Antibody Fv designs against a Halobacteroides halobius cation transport ATPase

Target sequence, possibly a single domain of the ATPase: MINSCLGGVKLETANFKVKGITSPQAKSSIESALNKLEGVSQAKFNLKQERQGQVNVKFDKQKTKLKDLKTEVRATGYEVS

Starting Fv, heavy and light variable domains: VH: EVKLVESGGGLVAPGGSLKLSCAASGFTVRNQDLSWVRQTPEKRLEWVAYIKGNGDSTYYPDTVKGRFTISRDNAKNTLYLQMSSLKSEDTAIYYCIRTNLNSSYWGQGTTLTVSS VL: DVLMTQTPLSLPVSLGDQASISCRSSQTIDLDDDDSDFEWYLQKPGQSPKLLIYRVSNRYSGVPDRFSGSGSGTDFTLKISRVEAEDLGVYYCFQSSKDQGTFGGGTKLEIK

Folding the sequences together gives this model.
């Protein structure tokens, strides 16, 4: 078989915090913005306490980088360090 | 639509100072990674300032470090480049840039001429 | 400081030719490093520069598939399989690392 599950794409997983959550729309906004990006295979947001949440994202480092994923979440209006 | 408009360029004597402005529309400058890049008369491109979206950390190449300061005003939705101790080699078109998500938005540029 | 050396400085072509532009970095560029990146820009006459290729080999939105980027380590190449009139202008490579960045000196693509 030409393309095994590891031979064709290098996926990396990252987790990062998001703060300033004041809207129930935060989950859909963040997930939609990230899942549209080239190289993102899965992005999930989980709300925590005190207006904070966490993003878990799987991505291809040949197409994007974590710095850019964080910048996209900031563009939806939330804080990411 | 994302738009960046630079202003404040002009003619300055060596050793002088000038502050460039970049008015942003279609996005807020808060939390954005923003840069200034200049193009010399010889058509060389040089990055000259960067401000990170997560705080106020700023970065400069050695050619302008200590003379140039990038800043933003979130209330005015404007990016600035304060330049001092200007030299003839600072003569260039200065572009304001938003680069994120493998995209880049460049303004039209504003021209600085440093001449005796 | 990272030096980016771009060759050739001028590339005269006939329409329909293949064109190849080289960029060499004084330091290794590793995309596994989150702070590292490599891009190609095109500046058409009378315009500001526009992103063409990001992360070595990915075409930006709206860029025709006749453009391809490749390379690793210190050697990078932009190819145009069939040059069209709208491709004329100056091409720049750009590396970024550690919140710093450097452009190559440019390659002017022009008609013979």
């Amino acid at each position: 078989m030409i393309n095994s599950c590891l031979g064709g794409v290098k996926l990396e997983t990252a987790n990062f915090k998001v703060k300033g959550i004041t809207s129930p729309q935060a989950k859909s906004s963040i997930e939609s913005a990230l899942n549209k990006l080239e190289g993102v295979s899965q992005a999930k947001f989980n709300l925590k306490q005190e207006r904070q949440g966490q993003v878990n994202v799987k991505f291809d480092k040949q197409k994007t980088k974590l710095k850019d994923l964080k910048t996209e979440v900031r563009a939806t209006g939330y804080e990411v360090s | 639509e994302v738009k960046l408009v630079e202003s404040g360029g002009g003619l300055v004597a060596p050793g002088g100072s000038l502050k460039l402005s970049c008015a942003a529309s279609g996005f807020t400058v808060r939390n954005q990674d923003l840069s200034w890049v200049r193009q010399t008369p010889e058509k060389r491109l040089e990055w000259v300032a960067y401000i990170k979206g997560n705080g106020d950390s700023t970065y400069y190449p050695d050619t302008v470090k200590g003379r140039f300061t990038i800043s933003r005003d979130n209330a005015k939705n404007t990016l600035y480049l304060q330049m001092s101790s200007l030299k003839s080699e600072d003569t260039a078109i200065y572009y304001c840039i938003r680069t994120n998500l493998n995209s880049s938005y460049w303004g039209q540029g504003t021209t600085l001429t440093v001449s005796s | 400081d990272v030096l980016m050396t771009q060759t050739p400085l001028s590339l005269p072509v006939s329409l329909g030719d293949q064109a190849s532009i080289s960029c060499r970095s004084s330091q290794t560029i590793d995309l596994d490093d989150d702070d590292s990146d490599f891009e190609w820009y095109l500046q058409k006459p009378g315009q500001s520069p526009k992103l063409l290729i990001y992360r070595v080999s990915n075409r930006y939105s709206g860029v025709p598939d006749r453009f391809s980027g490749s390379g690793s380590g210190t050697d990078f190449t932009l190819k145009i399989s069939r040059v069209e009139a709208e491709d004329l202008g100056v091409y720049y490579c750009f590396q970024s690392s550690k919140d710093q960045g450097t452009f190559g000196g440019g390659t002017k693509l022009e008609i013979k």

Numbering is sequential along each chain and follows no antibody scheme. Antibody residues are labelled heavy or light. All structures were models, and whether a mutation strengthened, weakened or preserved binding was decided by computation, without measurement.

The site centred on a charged helix of the target and the loops on either side. In the starting model, the heavy chain lay along the helix at target Lys67, Asp68, Thr71 and Arg74 and reached Ser81. The light chain covered the preceding stretch, target Lys61 to Leu66, and formed salt bridges from aspartates to target Lys10, Lys65 and Lys67. Each design was made from the baseline, meaning the best design up to that point.

Design 1. The variant with heavy Gly53 to Leu and heavy Asn102 to Thr had lower predicted target affinity than the baseline. Heavy Gly53, in CDR-H2, had only grazed target Arg74, and heavy Asn102, in CDR-H3, had no stable contact. The variant could not be placed reliably on the target, so its contacts were unknown. Replacing glycine adds bulk and restricts the backbone, which may have disturbed the loop, but either mutation could have been responsible.

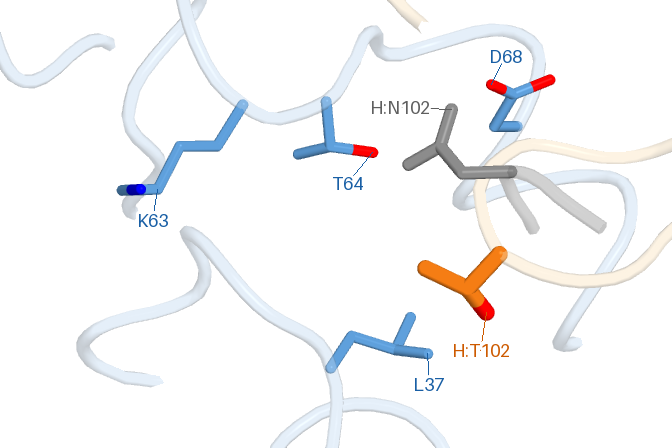
Heavy Asn102 to Thr, overlaid on the baseline pose near target Leu37, Lys63, Thr64 and Asp68, with the old side chain gray, the new one orange and target residues blue. Here and below, any dashes link polar atoms that lie close in one sampled model; the description keeps to bonds found in a majority of the models.

Design 2. According to the prediction, the light Asn58 to Trp variant bound the target worse than the baseline. This CDR-L2 asparagine had hydrogen-bonded to the backbone of target Gln62 and rested against Lys63. With tryptophan, no dependable binding mode emerged. The indole ring may have been too large for a position so close to the target loop.

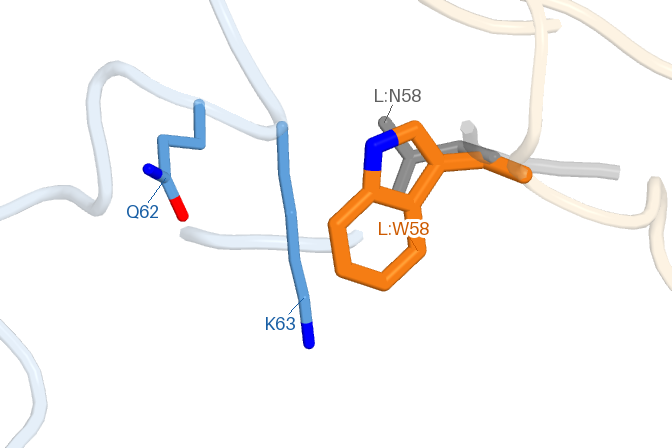
Light Asn58 to Trp, with target Gln62 and Lys63.

Design 3. Light Asp34 to Glu together with light Arg55 to Ser was expected to weaken binding. Light Asp34, in CDR-L1, had lain against target Leu66 and hydrogen-bonded to its backbone. Light Arg55, in CDR-L2, had stretched along target Gln62 to Lys65, bonding to the backbone at Lys61 and Thr64. The variant's placement was uncertain. Serine is too short to cover that stretch, and glutamate moves the carboxylate outward, so both were plausible causes.

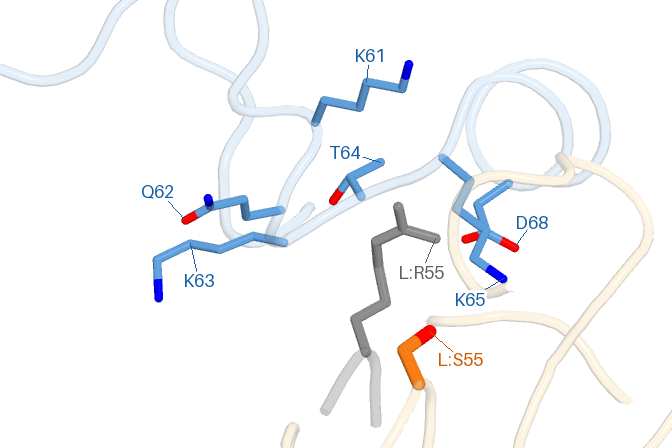
Light Arg55 to Ser, with target Lys61 to Lys65 and Asp68.

Design 4. Variant light Asp34 to Leu had lower predicted affinity than the baseline. Leucine resembles aspartate in shape but has no charge and cannot accept the hydrogen bond from the backbone of target Leu66. The model did not settle on a position for the Fv. Since this mutation stood alone, it suggested that the lysine-rich surroundings called for a polar, probably acidic, side chain.

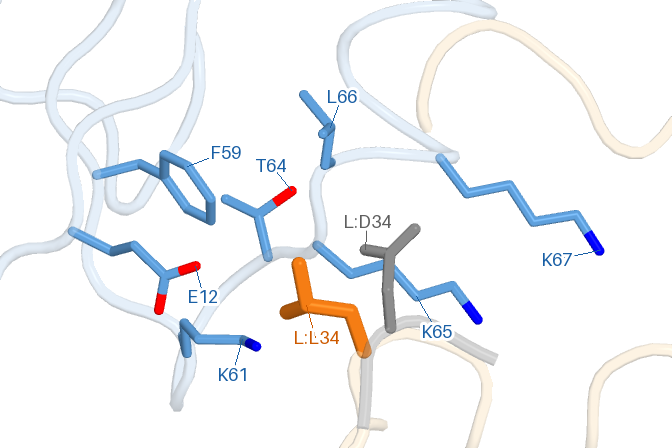
Light Asp34 to Leu, overlaid on the baseline pose near target Lys61, Lys65, Leu66 and Lys67.

Design 5. The variant with heavy Leu101 to Phe and light Asp37 to Lys was predicted to bind worse than the baseline. Heavy Leu101, in CDR-H3, had packed against target Asp68. Light Asp37, in CDR-L1, had formed a salt bridge with target Lys65 while also sitting near Asp68. No trustworthy complex was obtained. The charge reversal probably turned attraction to target Lys65 into repulsion, although crowding by phenylalanine could also have contributed.

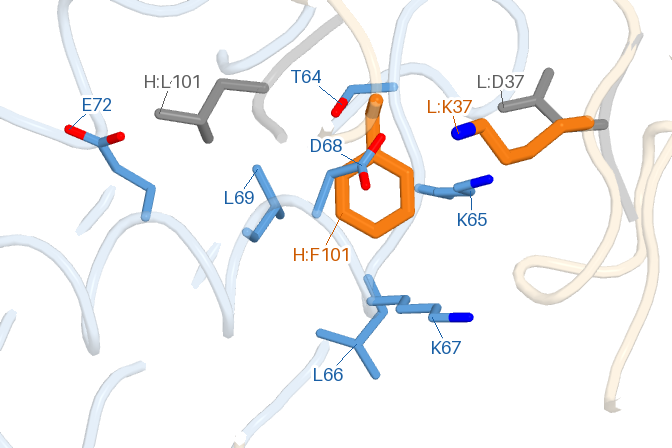
Heavy Leu101 to Phe and light Asp37 to Lys, overlaid on the baseline pose near target Lys65, Asp68 and Glu72.

Design 6. Heavy Asp33 to Glu with heavy Asn100 to Arg was expected to improve binding. In CDR-H1, heavy Asp33 had hydrogen-bonded to target Thr71, whereas the longer glutamate packed on Thr71 and reached Arg74 to form a salt bridge. In CDR-H3, heavy Asn100 had rested on target Thr71, and the arginine instead paired with Glu72. Elsewhere, light Tyr54 gained a hydrogen bond to target Glu38, and heavy Asn54 stopped packing on target Ser81. Matching the helix's charges with long side chains was the likely benefit, though the two mutations' shares could not be separated. This design became the baseline.

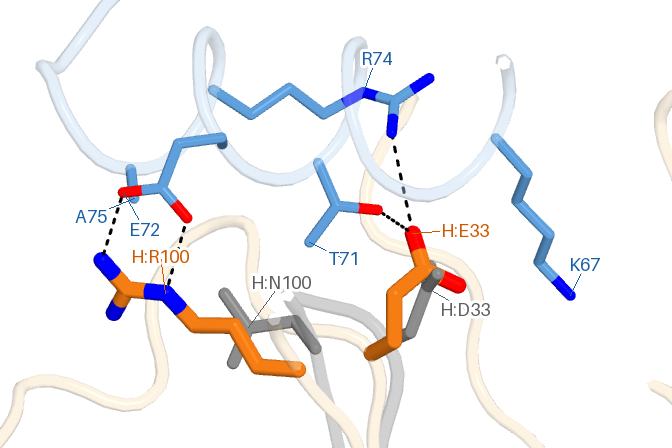
Heavy Asp33 to Glu and heavy Asn100 to Arg, with target Thr71, Glu72 and Arg74.

Design 7. Variant light Arg55 to Tyr had a predicted affinity similar to the baseline's. Tyrosine gave up the arginine's bonds to the target backbone but still covered Lys63 to Lys65, added a hydrogen bond to Asp68 and removed a positive charge beside Lys65. CDR-L1 gained hydrogen bonds to target Lys65 and Leu66, while heavy Tyr50 and heavy Asn54 lost theirs to target Lys67 and Ser81. The gains and losses apparently balanced, and the baseline kept its arginine.

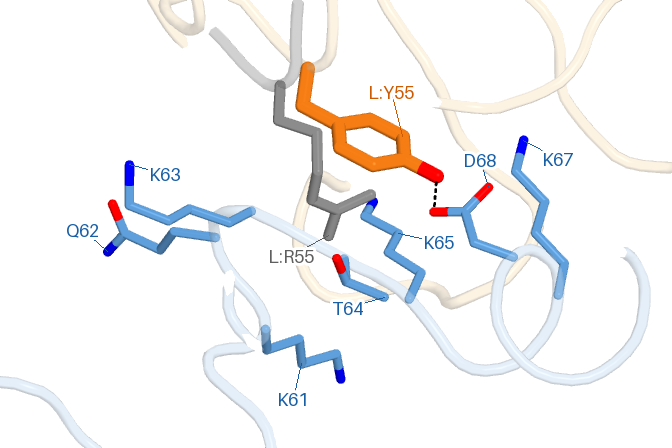
Light Arg55 to Tyr, with target Lys61 to Lys65 and Asp68.

Design 8. According to the prediction, the variant with heavy Asn31 to Glu and light Asp99 to Trp bound less well than the baseline. Heavy Asn31, in CDR-H1, had packed on target Arg74, but glutamate made only glancing contact despite its opposite charge. Light Asp99, in CDR-L3, had formed a salt bridge with target Lys67, and tryptophan found no lasting partner. Heavy Glu33 switched from target Arg74 to Lys67, and heavy Tyr50 and heavy Asn54 lost their hydrogen bonds. Removing one lysine's partner may thus have rearranged the wider charge network, though neither mutation was tested alone.

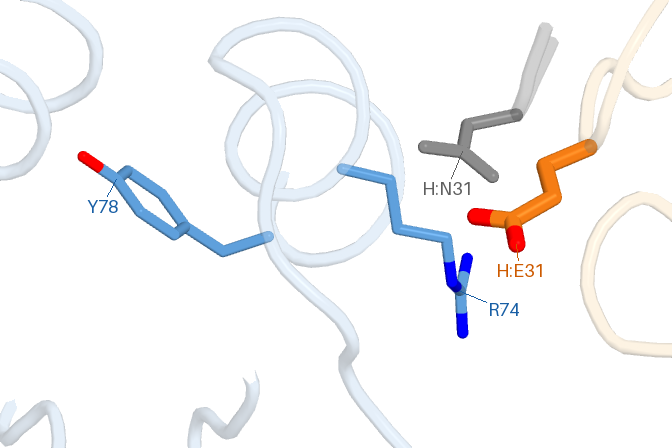
Heavy Asn31 to Glu, with target Arg74 and Tyr78.

Design 9. Light Asp32 to Ser was expected to leave binding about as it was. In the current baseline this CDR-L1 residue hydrogen-bonded to target Lys61 through its own backbone, and serine did the same. A main-chain contact can survive a change of side chain, which probably explained the tolerance. The mutation was not carried forward.

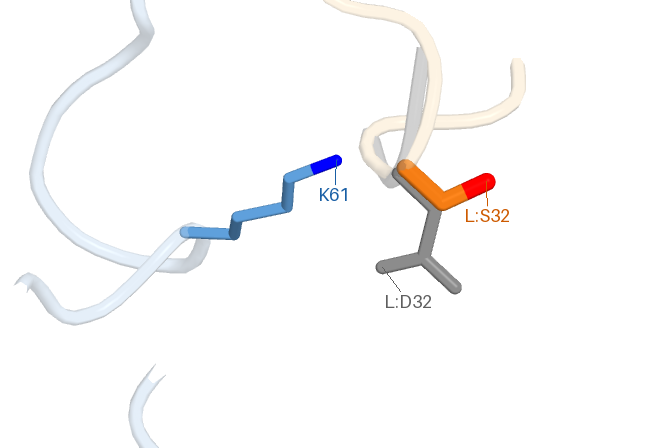
Light Asp32 to Ser, with target Lys61.

Design 10. The variant with light Tyr54 to Thr and light Asn58 to Glu had far lower predicted affinity than the baseline. Light Tyr54, a framework residue, had hydrogen-bonded to target Glu38, and light Asn58 to the backbone of target Gln62. The variant had no well-defined binding mode. Threonine probably could not reach target Glu38, and the new glutamate may have been repelled by that same residue.

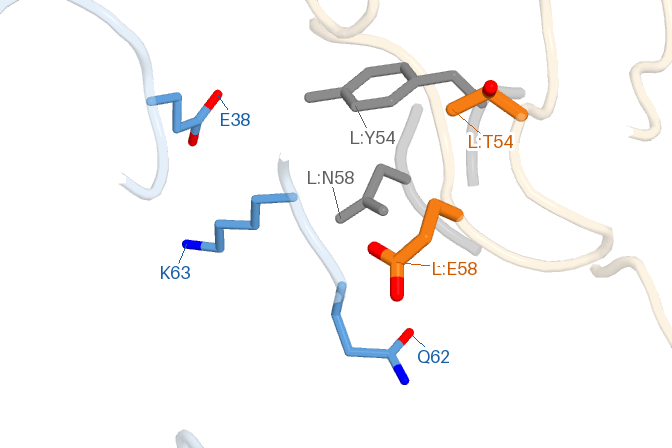
Light Tyr54 to Thr and light Asn58 to Glu, with target Glu38, Gln62 and Lys63.

Design 11. The variant with heavy Glu33 to Gln and light Asp34 to Val was predicted to bind much worse than the baseline. Heavy Glu33 had paired with target Arg74, while light Asp34 by now paired with target Lys61 and still packed on Leu66. Both replacements were uncharged, so neither salt bridge could persist, and the complex could not be modelled with confidence. The result agreed with design 4 but did not isolate the role of heavy Glu33.

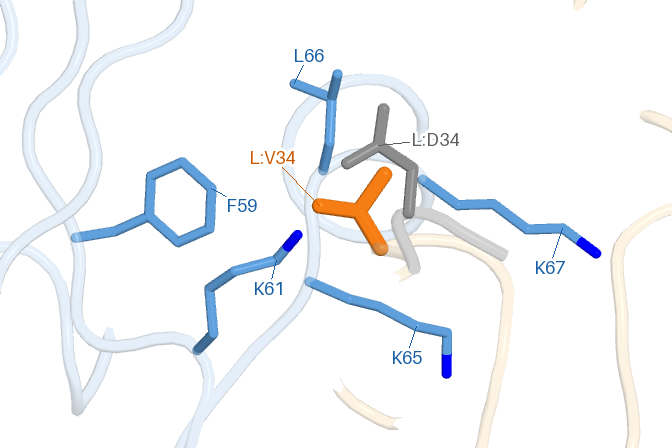
Light Asp34 to Val, overlaid on the baseline pose near target Lys61, Lys65, Leu66 and Lys67.

Design 12. Heavy Gly53 to Leu with light Asp37 to Asn was expected to weaken binding greatly. The glycine had lain at the fringe of target Arg74, and the aspartate had paired with target Lys65. Again the Fv's position was unresolved. Asparagine keeps aspartate's size without its charge, so losing the salt bridge was one likely cause. The leucine, also present in design 1, was another.

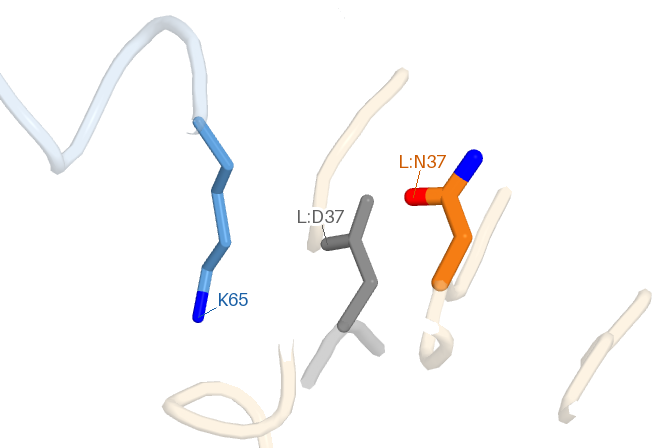
Light Asp37 to Asn, with target Lys65.

Design 13. Variant heavy Leu101 to Ile had about the same predicted affinity as the baseline. Leucine had been packing on target Leu37 and Glu72. Isoleucine kept this packing, also touched target Thr64 and Asp68, and made a hydrogen bond from its backbone to Glu72. The added contacts brought no clear gain, suggesting that either aliphatic side chain filled the space adequately. Leucine was retained.

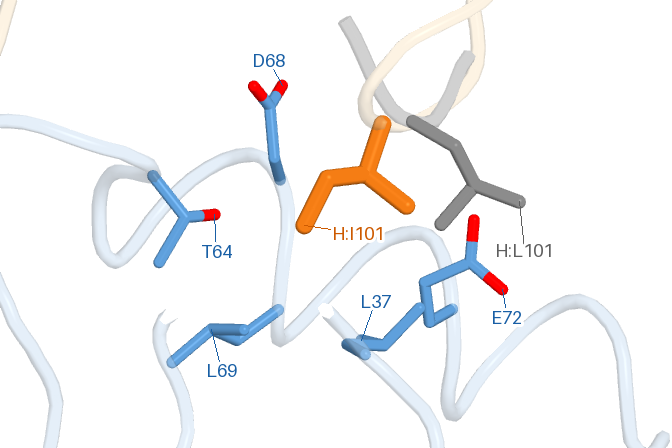
Heavy Leu101 to Ile, with target Leu37, Thr64, Asp68 and Glu72.

Design 14. According to the prediction, the light Asp32 to Glu variant bound much as the baseline did. Its backbone still hydrogen-bonded to target Lys61, and the longer side chain brought its charge near target Glu12 without an evident penalty. As in design 9, the side chain seemed to matter little, and the baseline was unchanged.

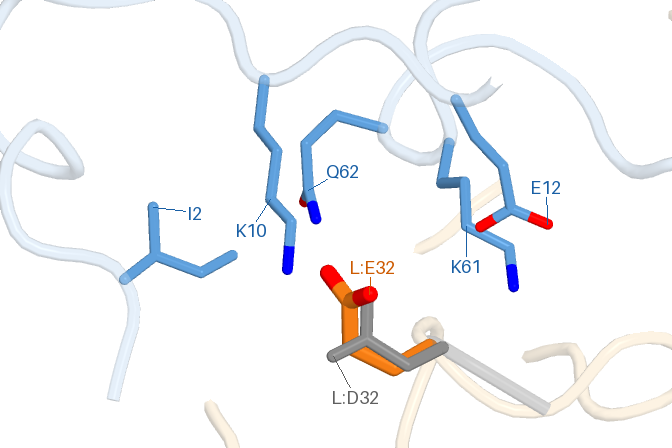
Light Asp32 to Glu, with target Lys10, Glu12, Lys61 and Gln62.

Design 15. Heavy Asn31 to Leu was expected to strengthen binding. Asparagine had packed only on target Arg74, whereas leucine extended across Arg74, Tyr78 and Glu79. Heavy Asn54 lost its contact with target Arg74 and exchanged its hydrogen bond to Ser81 for packing. Even charged residues have nonpolar stems, and leucine probably gained by covering these beside the tyrosine, which the glutamate of design 8 had not done. This design became the baseline.

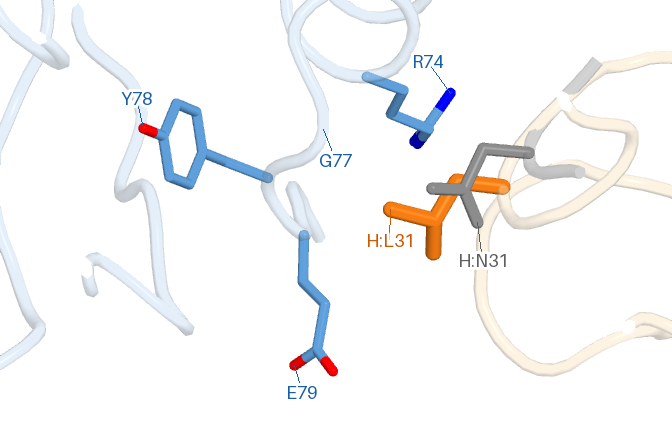
Heavy Asn31 to Leu, with target Arg74, Gly77, Tyr78 and Glu79.

Design 16. The variant with heavy Ser104 to His and light Asn58 to Val had far higher predicted affinity than the baseline. Heavy position 104, in CDR-H3, made no consistent target contact before or after. Light Asn58 had hydrogen-bonded to target Gln62 and Lys63, and valine instead packed against Glu38 and Lys63. Light Tyr54 lost its bond to target Glu38, and light Arg55 its packing on target Gln62. Meanwhile heavy Gln32 and heavy Asn102 gained hydrogen bonds to the target backbone at Arg74 and Ala33, respectively, and heavy Arg100 packed on target Ala75. Compact, uncharged valine may have fitted where tryptophan and glutamate had not, but histidine could also have acted indirectly by shaping CDR-H3. Both mutations were kept.

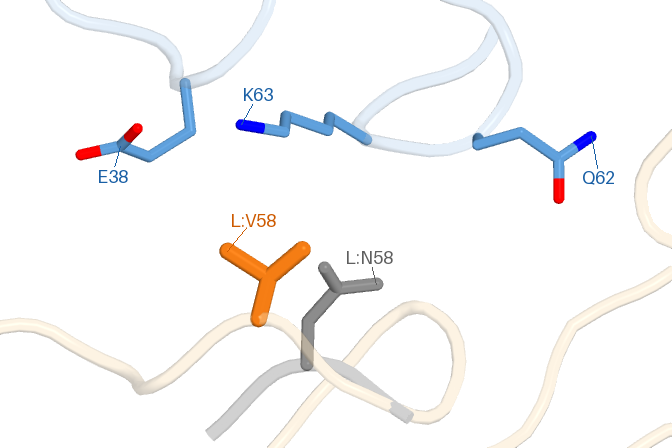
Light Asn58 to Val, with target Glu38, Gln62 and Lys63.

Design 16 was the best overall, with a confidently modelled interface and far stronger predicted binding than the starting Fv. It carried heavy Asn31 to Leu, Asp33 to Glu, Asn100 to Arg and Ser104 to His, plus light Asn58 to Val.

Final sequence: VH: EVKLVESGGGLVAPGGSLKLSCAASGFTVRLQELSWVRQTPEKRLEWVAYIKGNGDSTYYPDTVKGRFTISRDNAKNTLYLQMSSLKSEDTAIYYCIRTRLNSHYWGQGTTLTVSS VL: DVLMTQTPLSLPVSLGDQASISCRSSQTIDLDDDDSDFEWYLQKPGQSPKLLIYRVSVRYSGVPDRFSGSGSGTDFTLKISRVEAEDLGVYYCFQSSKDQGTFGGGTKLEIK

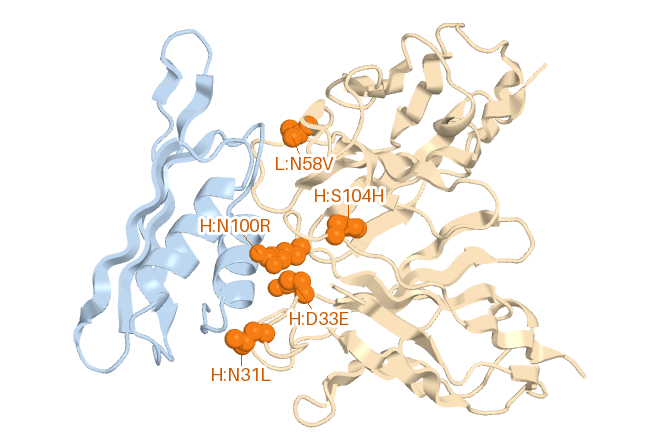
The final complex, with the target pale blue, the Fv pale orange and side chains that differ from the start as orange spheres.

Overall, the predictions favored matched charges with modest nonpolar packing around them. On the helix, these were the long side chains of heavy Glu33 and heavy Arg100, facing target Arg74 and Glu72. Aspartates at light 34, 37 and 99 met target Lys61, Lys65 and Lys67, though only position 34 was tested alone. The preferred packing came from leucine at heavy 31 against target Arg74, Tyr78 and Glu79, leucine or isoleucine at heavy 101 against target Leu37, and valine at light 58, which arrived together with heavy His104. Light 55 accepted arginine or tyrosine, both large enough to cover target Lys63 to Lys65, and light 32 tolerated serine or glutamate. The changes to avoid were removing the acids that faced those target lysines, placing tryptophan at light 58 and, on the evidence of paired mutations only, placing glutamate at light 58 or leucine at heavy 53.